Scientist: The target is glycine cleavage system H protein from Chloroflexota: MDPRELRYAESHEWVFEKDGIATVGITDFAAARLGDIVFLELVSVGSKVKQFEKLGELESVKAVAVIFSPLSGEVVAVNEALKEEPDLVRKDPFGESWLVKLTADDVSELNNLMSFQEYQEFISRQEG

The starting nanobody, numbered sequentially, is: EVQLVESGGGLVQAGGSLRLSCVASGINIGDHAMAWYRQPPGNERDWVATIFTGSTVYADSVKGRFTVSRDNAKNTLYLQMNSLEPEDTATYYCWDYFHFIWGQGTLVTVSS

Colleague: All structures and effects here come from computation, not from experiment.

Scientist: What happens with binder Thr50 to Ile and Phe98 to Asn?

Colleague: Predicted affinity decreases, and no reliable pose emerges. Thr50 in CDR2 rests on target Phe68, and Phe98 in CDR3 on target Phe29, Ile123 and Gln126. Small, polar Asn may suit that largely greasy patch poorly.

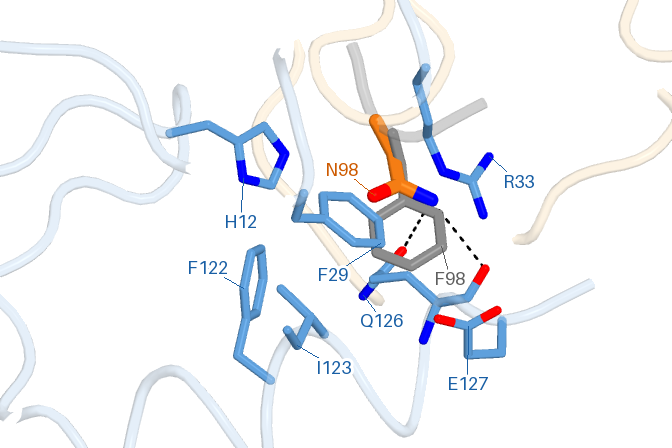
Phe98 to Asn near target Phe29, Ile123 and Gln126, with the old side chain gray, the new orange and target residues blue. These views use one predicted model apiece and draw its polar contacts as dashes; the text follows the consensus of the predictions, so the two can differ.

Scientist: And Val57 to Ile with Phe100 to Asn?

Colleague: Computed binding goes down, with the placement uncertain. Val57 in CDR2 touches target Phe52, while Phe100 in CDR3 lies against target His12, Ala30, Arg33 and Leu34. Asn probably cannot cover that much surface.

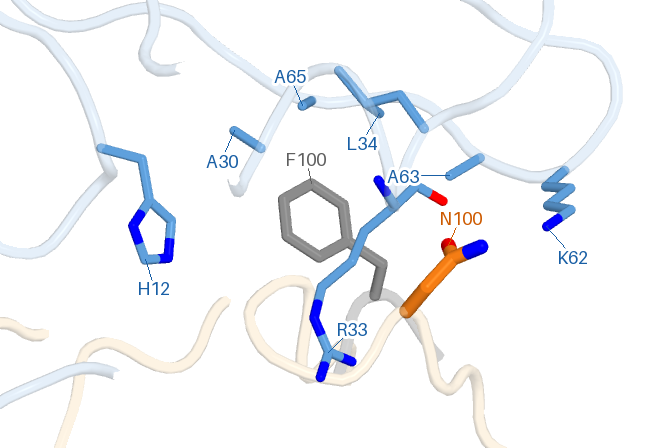
Phe100 to Asn, overlaid on the reference pose, near target His12, Arg33 and Leu34.

Scientist: What about Asp31 to Asn, Phe52 to Met and His99 to Gln?

Colleague: They are predicted to diminish binding, and the pose is doubtful. Asp31 in CDR1 and His99 in CDR3 only graze the target. The likelier cost is binder Phe52 in CDR2, whose ring meets target Glu10, Phe52 and Phe68.

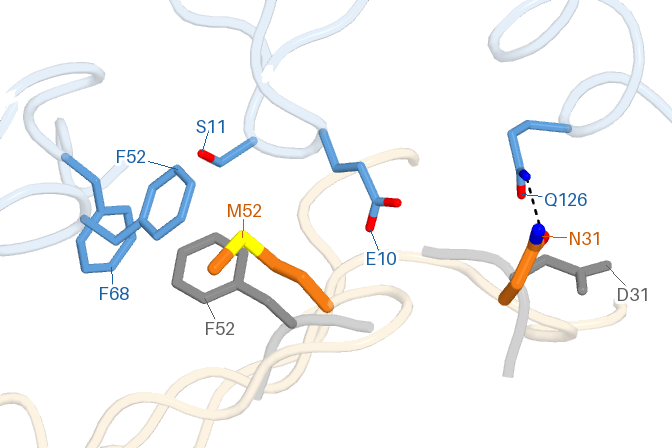
Phe52 to Met and Asp31 to Asn near target Glu10, Phe52, Phe68 and Gln126.

Scientist: Thr50 to Tyr and Phe98 to Trp?

Colleague: The modelled interface deteriorates, with no dependable pose. Both side chains grow, so crowding at target Phe68 or around target Phe29 and Ile123 is plausible.

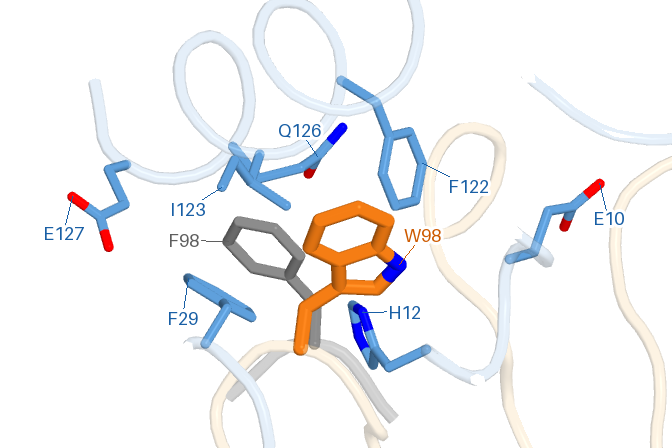
Phe98 to Trp, overlaid on the reference pose, near target Phe29, Ile123 and Gln126.

Scientist: How do Val57 to Phe and Phe100 to Tyr fare?

Colleague: The pair is computed to be unfavorable, and its placement is unclear. A ring may fit badly beside target Phe52, or the added hydroxyl near target Ala30 and Leu34.

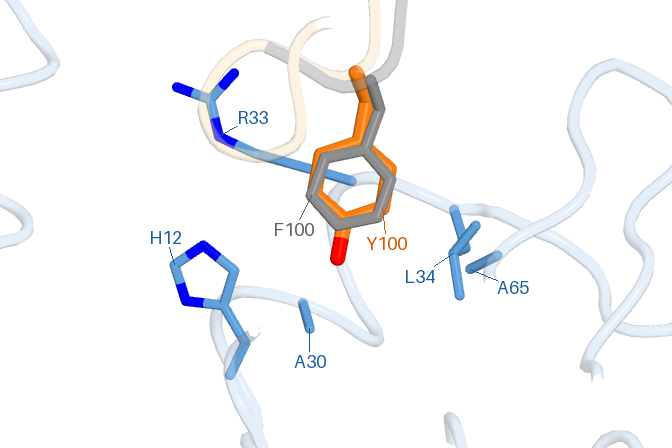
Phe100 to Tyr near target His12, Ala30, Arg33 and Leu34.

Scientist: Suppose Phe98 to Trp comes with Thr53 to Pro.

Colleague: Predicted affinity decreases, again without a trustworthy pose. Thr53 in CDR2 hydrogen-bonds to target Glu10 through both backbone and side chain. Proline can donate neither bond, though Trp may share the blame.

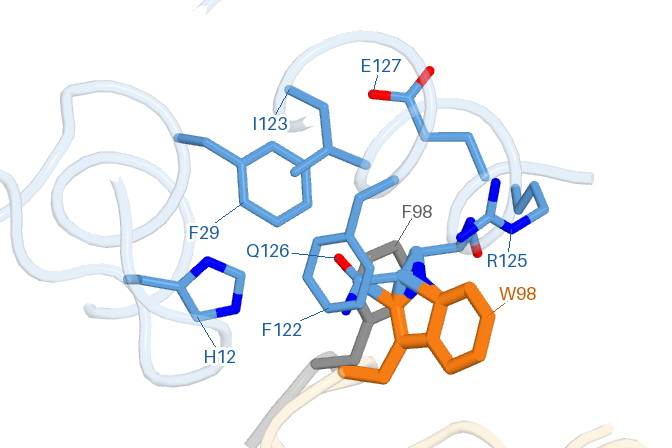
Phe98 to Trp near target Phe29, Phe122, Ile123 and Gln126.

Scientist: In CDR1, what about Asp31 to Ser and His32 to Leu?

Colleague: Computed binding is about unchanged, so the reference, our best design so far, stays. The Ser31 backbone bonds to target Gln126, and the binder's Phe98 backbone to target Arg33. Leu32 keeps the histidine's contact with target Gln126 but loses target Phe122, perhaps offsetting those gains.

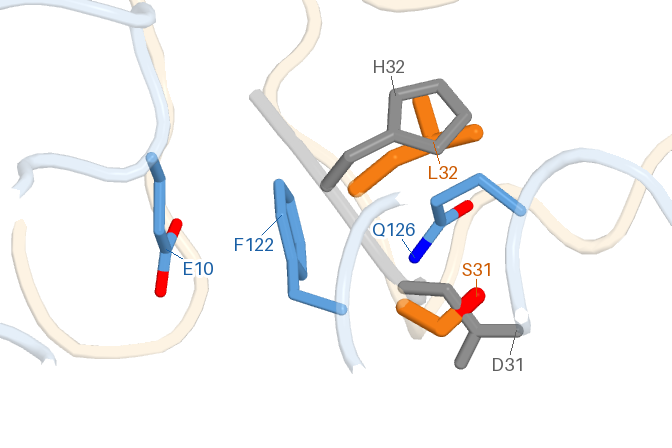
His32 to Leu and Asp31 to Ser near target Phe122 and Gln126.

Scientist: Phe98 to Leu with Phe100 to Ile?

Colleague: The modelled interface deteriorates, and the pose is unreliable. Both stay hydrophobic, but removing two rings together may leave too little against the target helices bearing Phe29, Arg33 and Ile123.

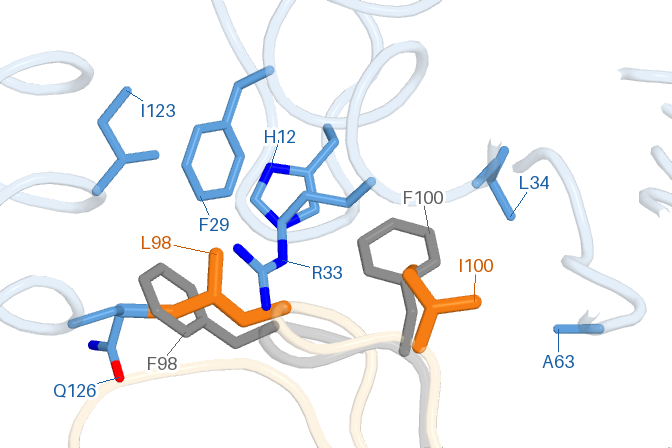
Phe100 to Ile and Phe98 to Leu near target Phe29, Arg33, Leu34 and Ile123.

Scientist: And Tyr97 to Leu with Phe100 to Tyr?

Colleague: Computed binding goes down, with no convincing pose. Tyr97 in CDR3 lies on target Ser11 and Phe68 and hydrogen-bonds to target His12 and the Val66 backbone. Leu lacks its ring and hydroxyl, but Tyr100 could also be responsible.

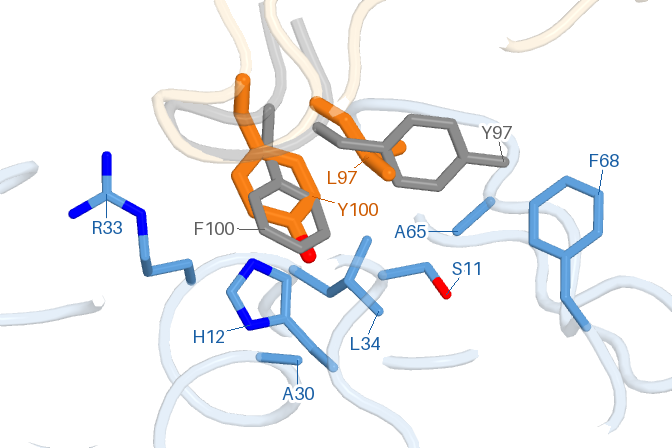
Phe100 to Tyr and Tyr97 to Leu near target Ser11, His12, Arg33 and Phe68.

Scientist: What do Asp31 to Ser, Phe52 to Leu and Phe98 to Tyr do?

Colleague: This mutant is computed to be unfavorable, its placement uncertain. Ser31 was tolerated alongside Leu32, so suspicion falls on losing the ring against target Phe52 and Phe68, or adding a hydroxyl near target Ile123.

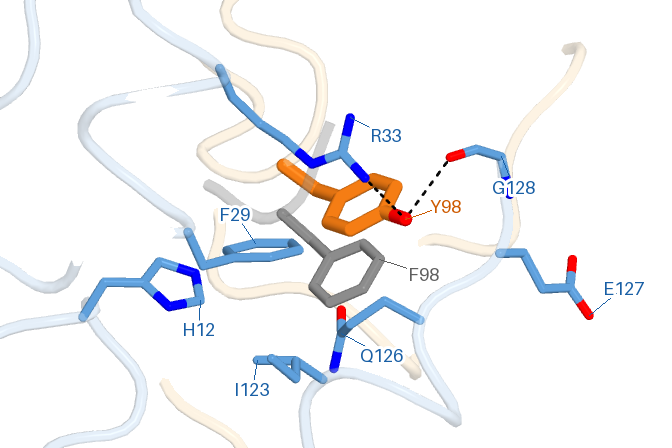
Phe98 to Tyr near target Phe29, Ile123 and Gln126.

Scientist: How about Phe98 to Leu with His99 to Thr?

Colleague: Predicted affinity increases greatly, making this the reference. Leu98 leaves target Phe29, keeps Ile123 and Gln126, and adds Phe122 and Arg125 on the same helix. Thr99 settles against target Gln126, which His only brushed. Binder Tyr37 gains a bond to the target's Val64 backbone but stops packing on Val66, binder Trp95 leaves target Ala63, and binder Glu44 nears the like-charged target Glu59. Leu98 fared poorly beside Ile100, so it may need Phe100 or Thr99.

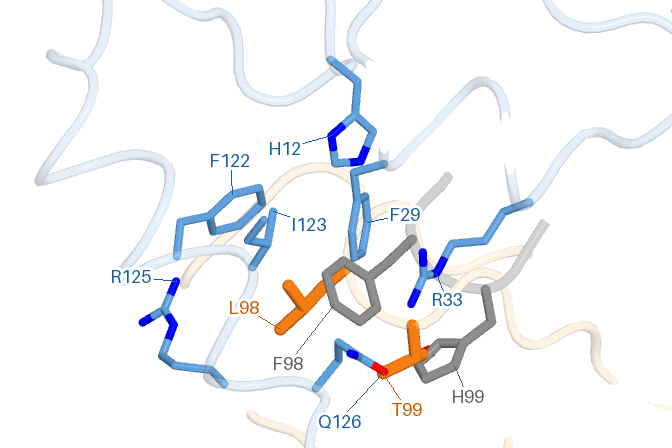
Phe98 to Leu and His99 to Thr near target Phe122, Ile123, Arg125 and Gln126.

Scientist: From there, Asn28 to Thr and Val57 to Thr?

Colleague: The modelled interface improves, and both are carried forward. The contacts don't explain why: position 28 in CDR1 has no lasting target contact, Thr57 touches target Phe68 as Val57 now does, and binder Tyr37 loses its bond to target Val64.

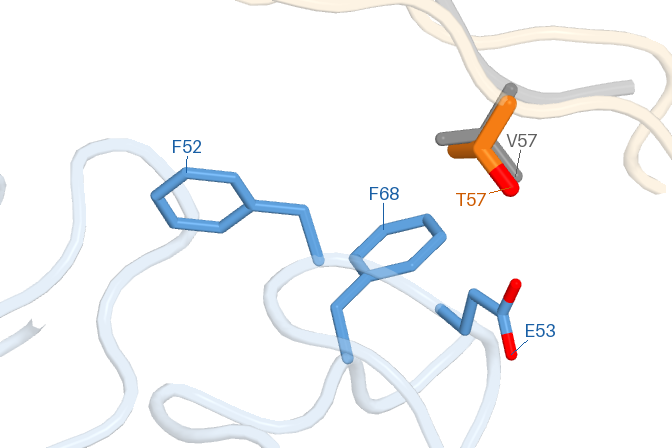
Val57 to Thr near target Phe52, Glu53 and Phe68.

Scientist: What about His32 to Tyr and Phe52 to Arg?

Colleague: Computed binding goes down sharply. Tyr32 touches target Phe122 just as His does. Arg52 hydrogen-bonds to target Ser11 and still meets target Phe52, but gives up Glu10 and Phe68. Binder Thr50 and Thr57 also leave target Phe68, suggesting that the ring at 52 organizes this hydrophobic cluster.

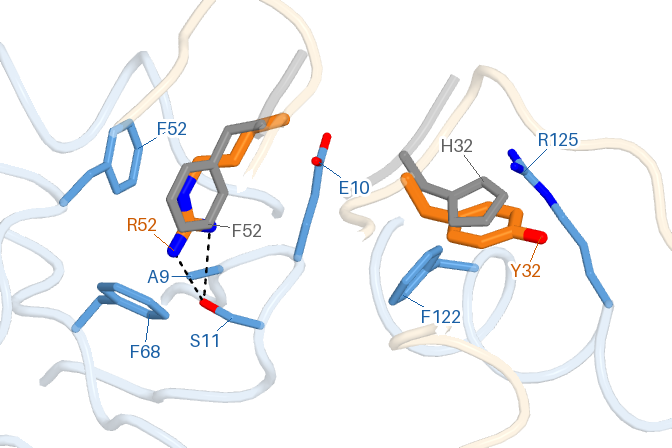
Phe52 to Arg and His32 to Tyr near target Ser11, Phe52, Phe68 and Phe122.

Scientist: Asp31 to Gly, Trp95 to Glu and Tyr97 to His?

Colleague: Together they are predicted to boost binding, and they enter the reference. Asp31 by now forms a salt bridge with target Arg125, which Gly replaces with a backbone hydrogen bond. Neither residue at 95 in CDR3 steadily touches the target. His97 keeps the contact with target Ser11 and the backbone bond to His12, but loses Phe68. Binder Thr99 gains packing on target Gln126. No single mutation can be credited.

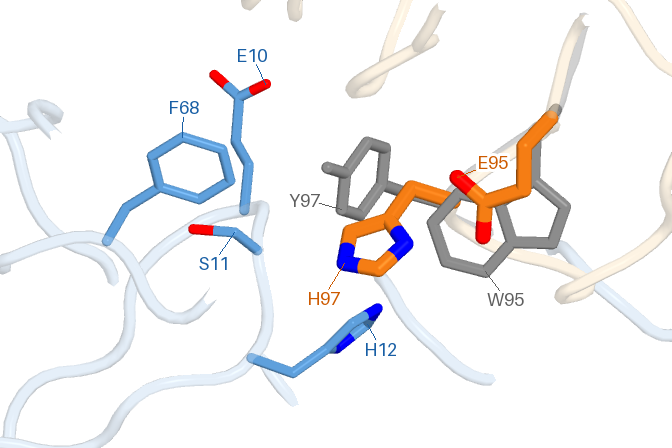
Tyr97 to His and Trp95 to Glu near target Ser11, His12 and Phe68.

Scientist: And Thr53 to Ile with Phe100 to Tyr?

Colleague: Predicted affinity decreases steeply. Ile53 keeps the backbone bond to target Glu10 but has no hydroxyl for the second bond. Tyr100 shifts from target His12 and Phe29 toward Leu34 and Ala65, and binder Gly31 and Leu98 lose target Arg125. Either mutation could be costly.

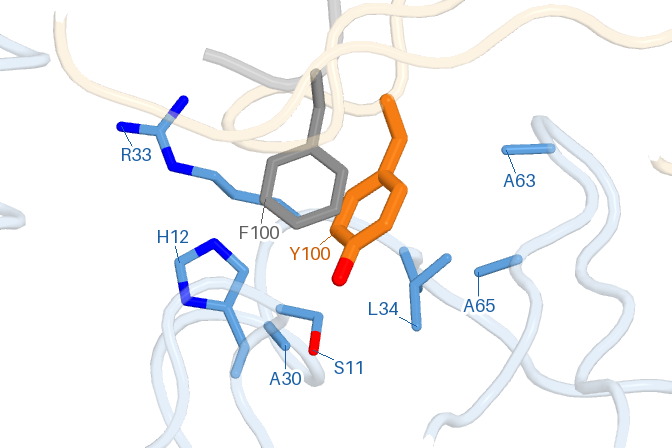
Phe100 to Tyr near target His12, Arg33, Leu34 and Ala65.

Scientist: What of Ser55 to Ile, His97 to Pro and Thr99 to Asp?

Colleague: The modelled interface deteriorates badly, leaving no credible pose. Ser55 in CDR2 only skims target Phe52. Proline may distort CDR3 and break the backbone bond from 97 to target His12, while Asp puts a charge where Thr rests on target Gln126.

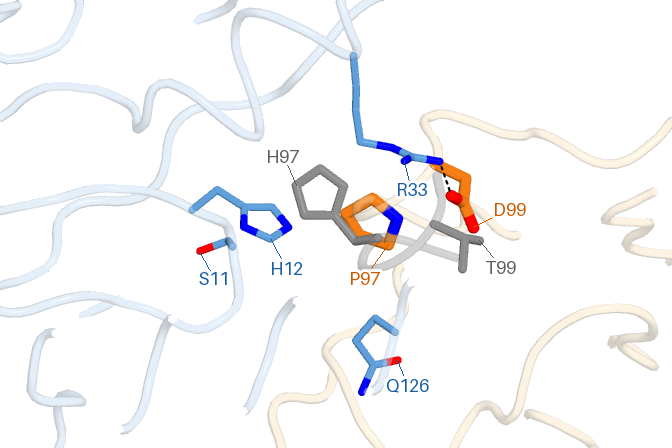
His97 to Pro and Thr99 to Asp near target Ser11, His12 and Gln126.

Scientist: Which design is best overall?

Colleague: The one carrying Thr28, Gly31, Thr57, Glu95, His97, Leu98 and Thr99, with a confidently modelled interface and predicted affinity far above the start: EVQLVESGGGLVQAGGSLRLSCVASGITIGGHAMAWYRQPPGNERDWVATIFTGSTTYADSVKGRFTVSRDNAKNTLYLQMNSLEPEDTATYYCEDHLTFIWGQGTLVTVSS

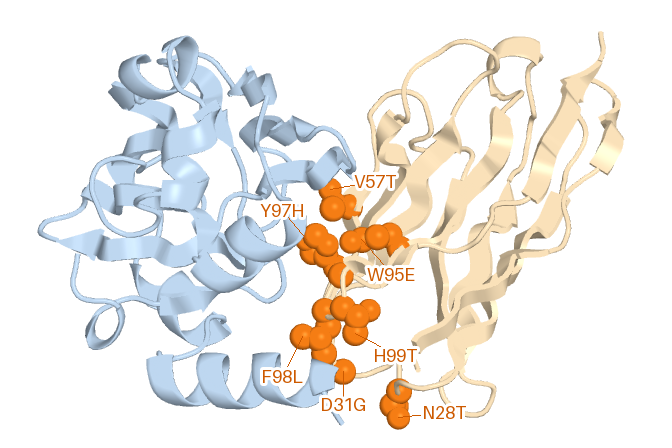
The final complex, target pale blue and binder pale orange, with side chains that differ from the start as orange spheres.

Scientist: So what does this target want from a binder?

Colleague: The predictions favor hydrophobic cover for the target's Val64, Val66 and Phe68, supplied by framework Tyr37 and Trp47 and by binder Phe52, flanked by Thr50 and Thr57. They favor Thr53 bonding twice to target Glu10, and His or Tyr at 97 with its backbone bonded to target His12. Against the helices, they favor Phe100 on target Phe29, Ala30 and Arg33, and compact Leu98 and Thr99 along the target's Phe122 to Gln126 stretch, where binder Gly31 and His32 also sit.

They disfavor replacing binder Phe52, Thr53 or Phe100, even with Tyr at 100, as well as Asn or larger rings at 98 and proline at 53 or 97. Every mutant combines mutations, so these single-position preferences remain inferences.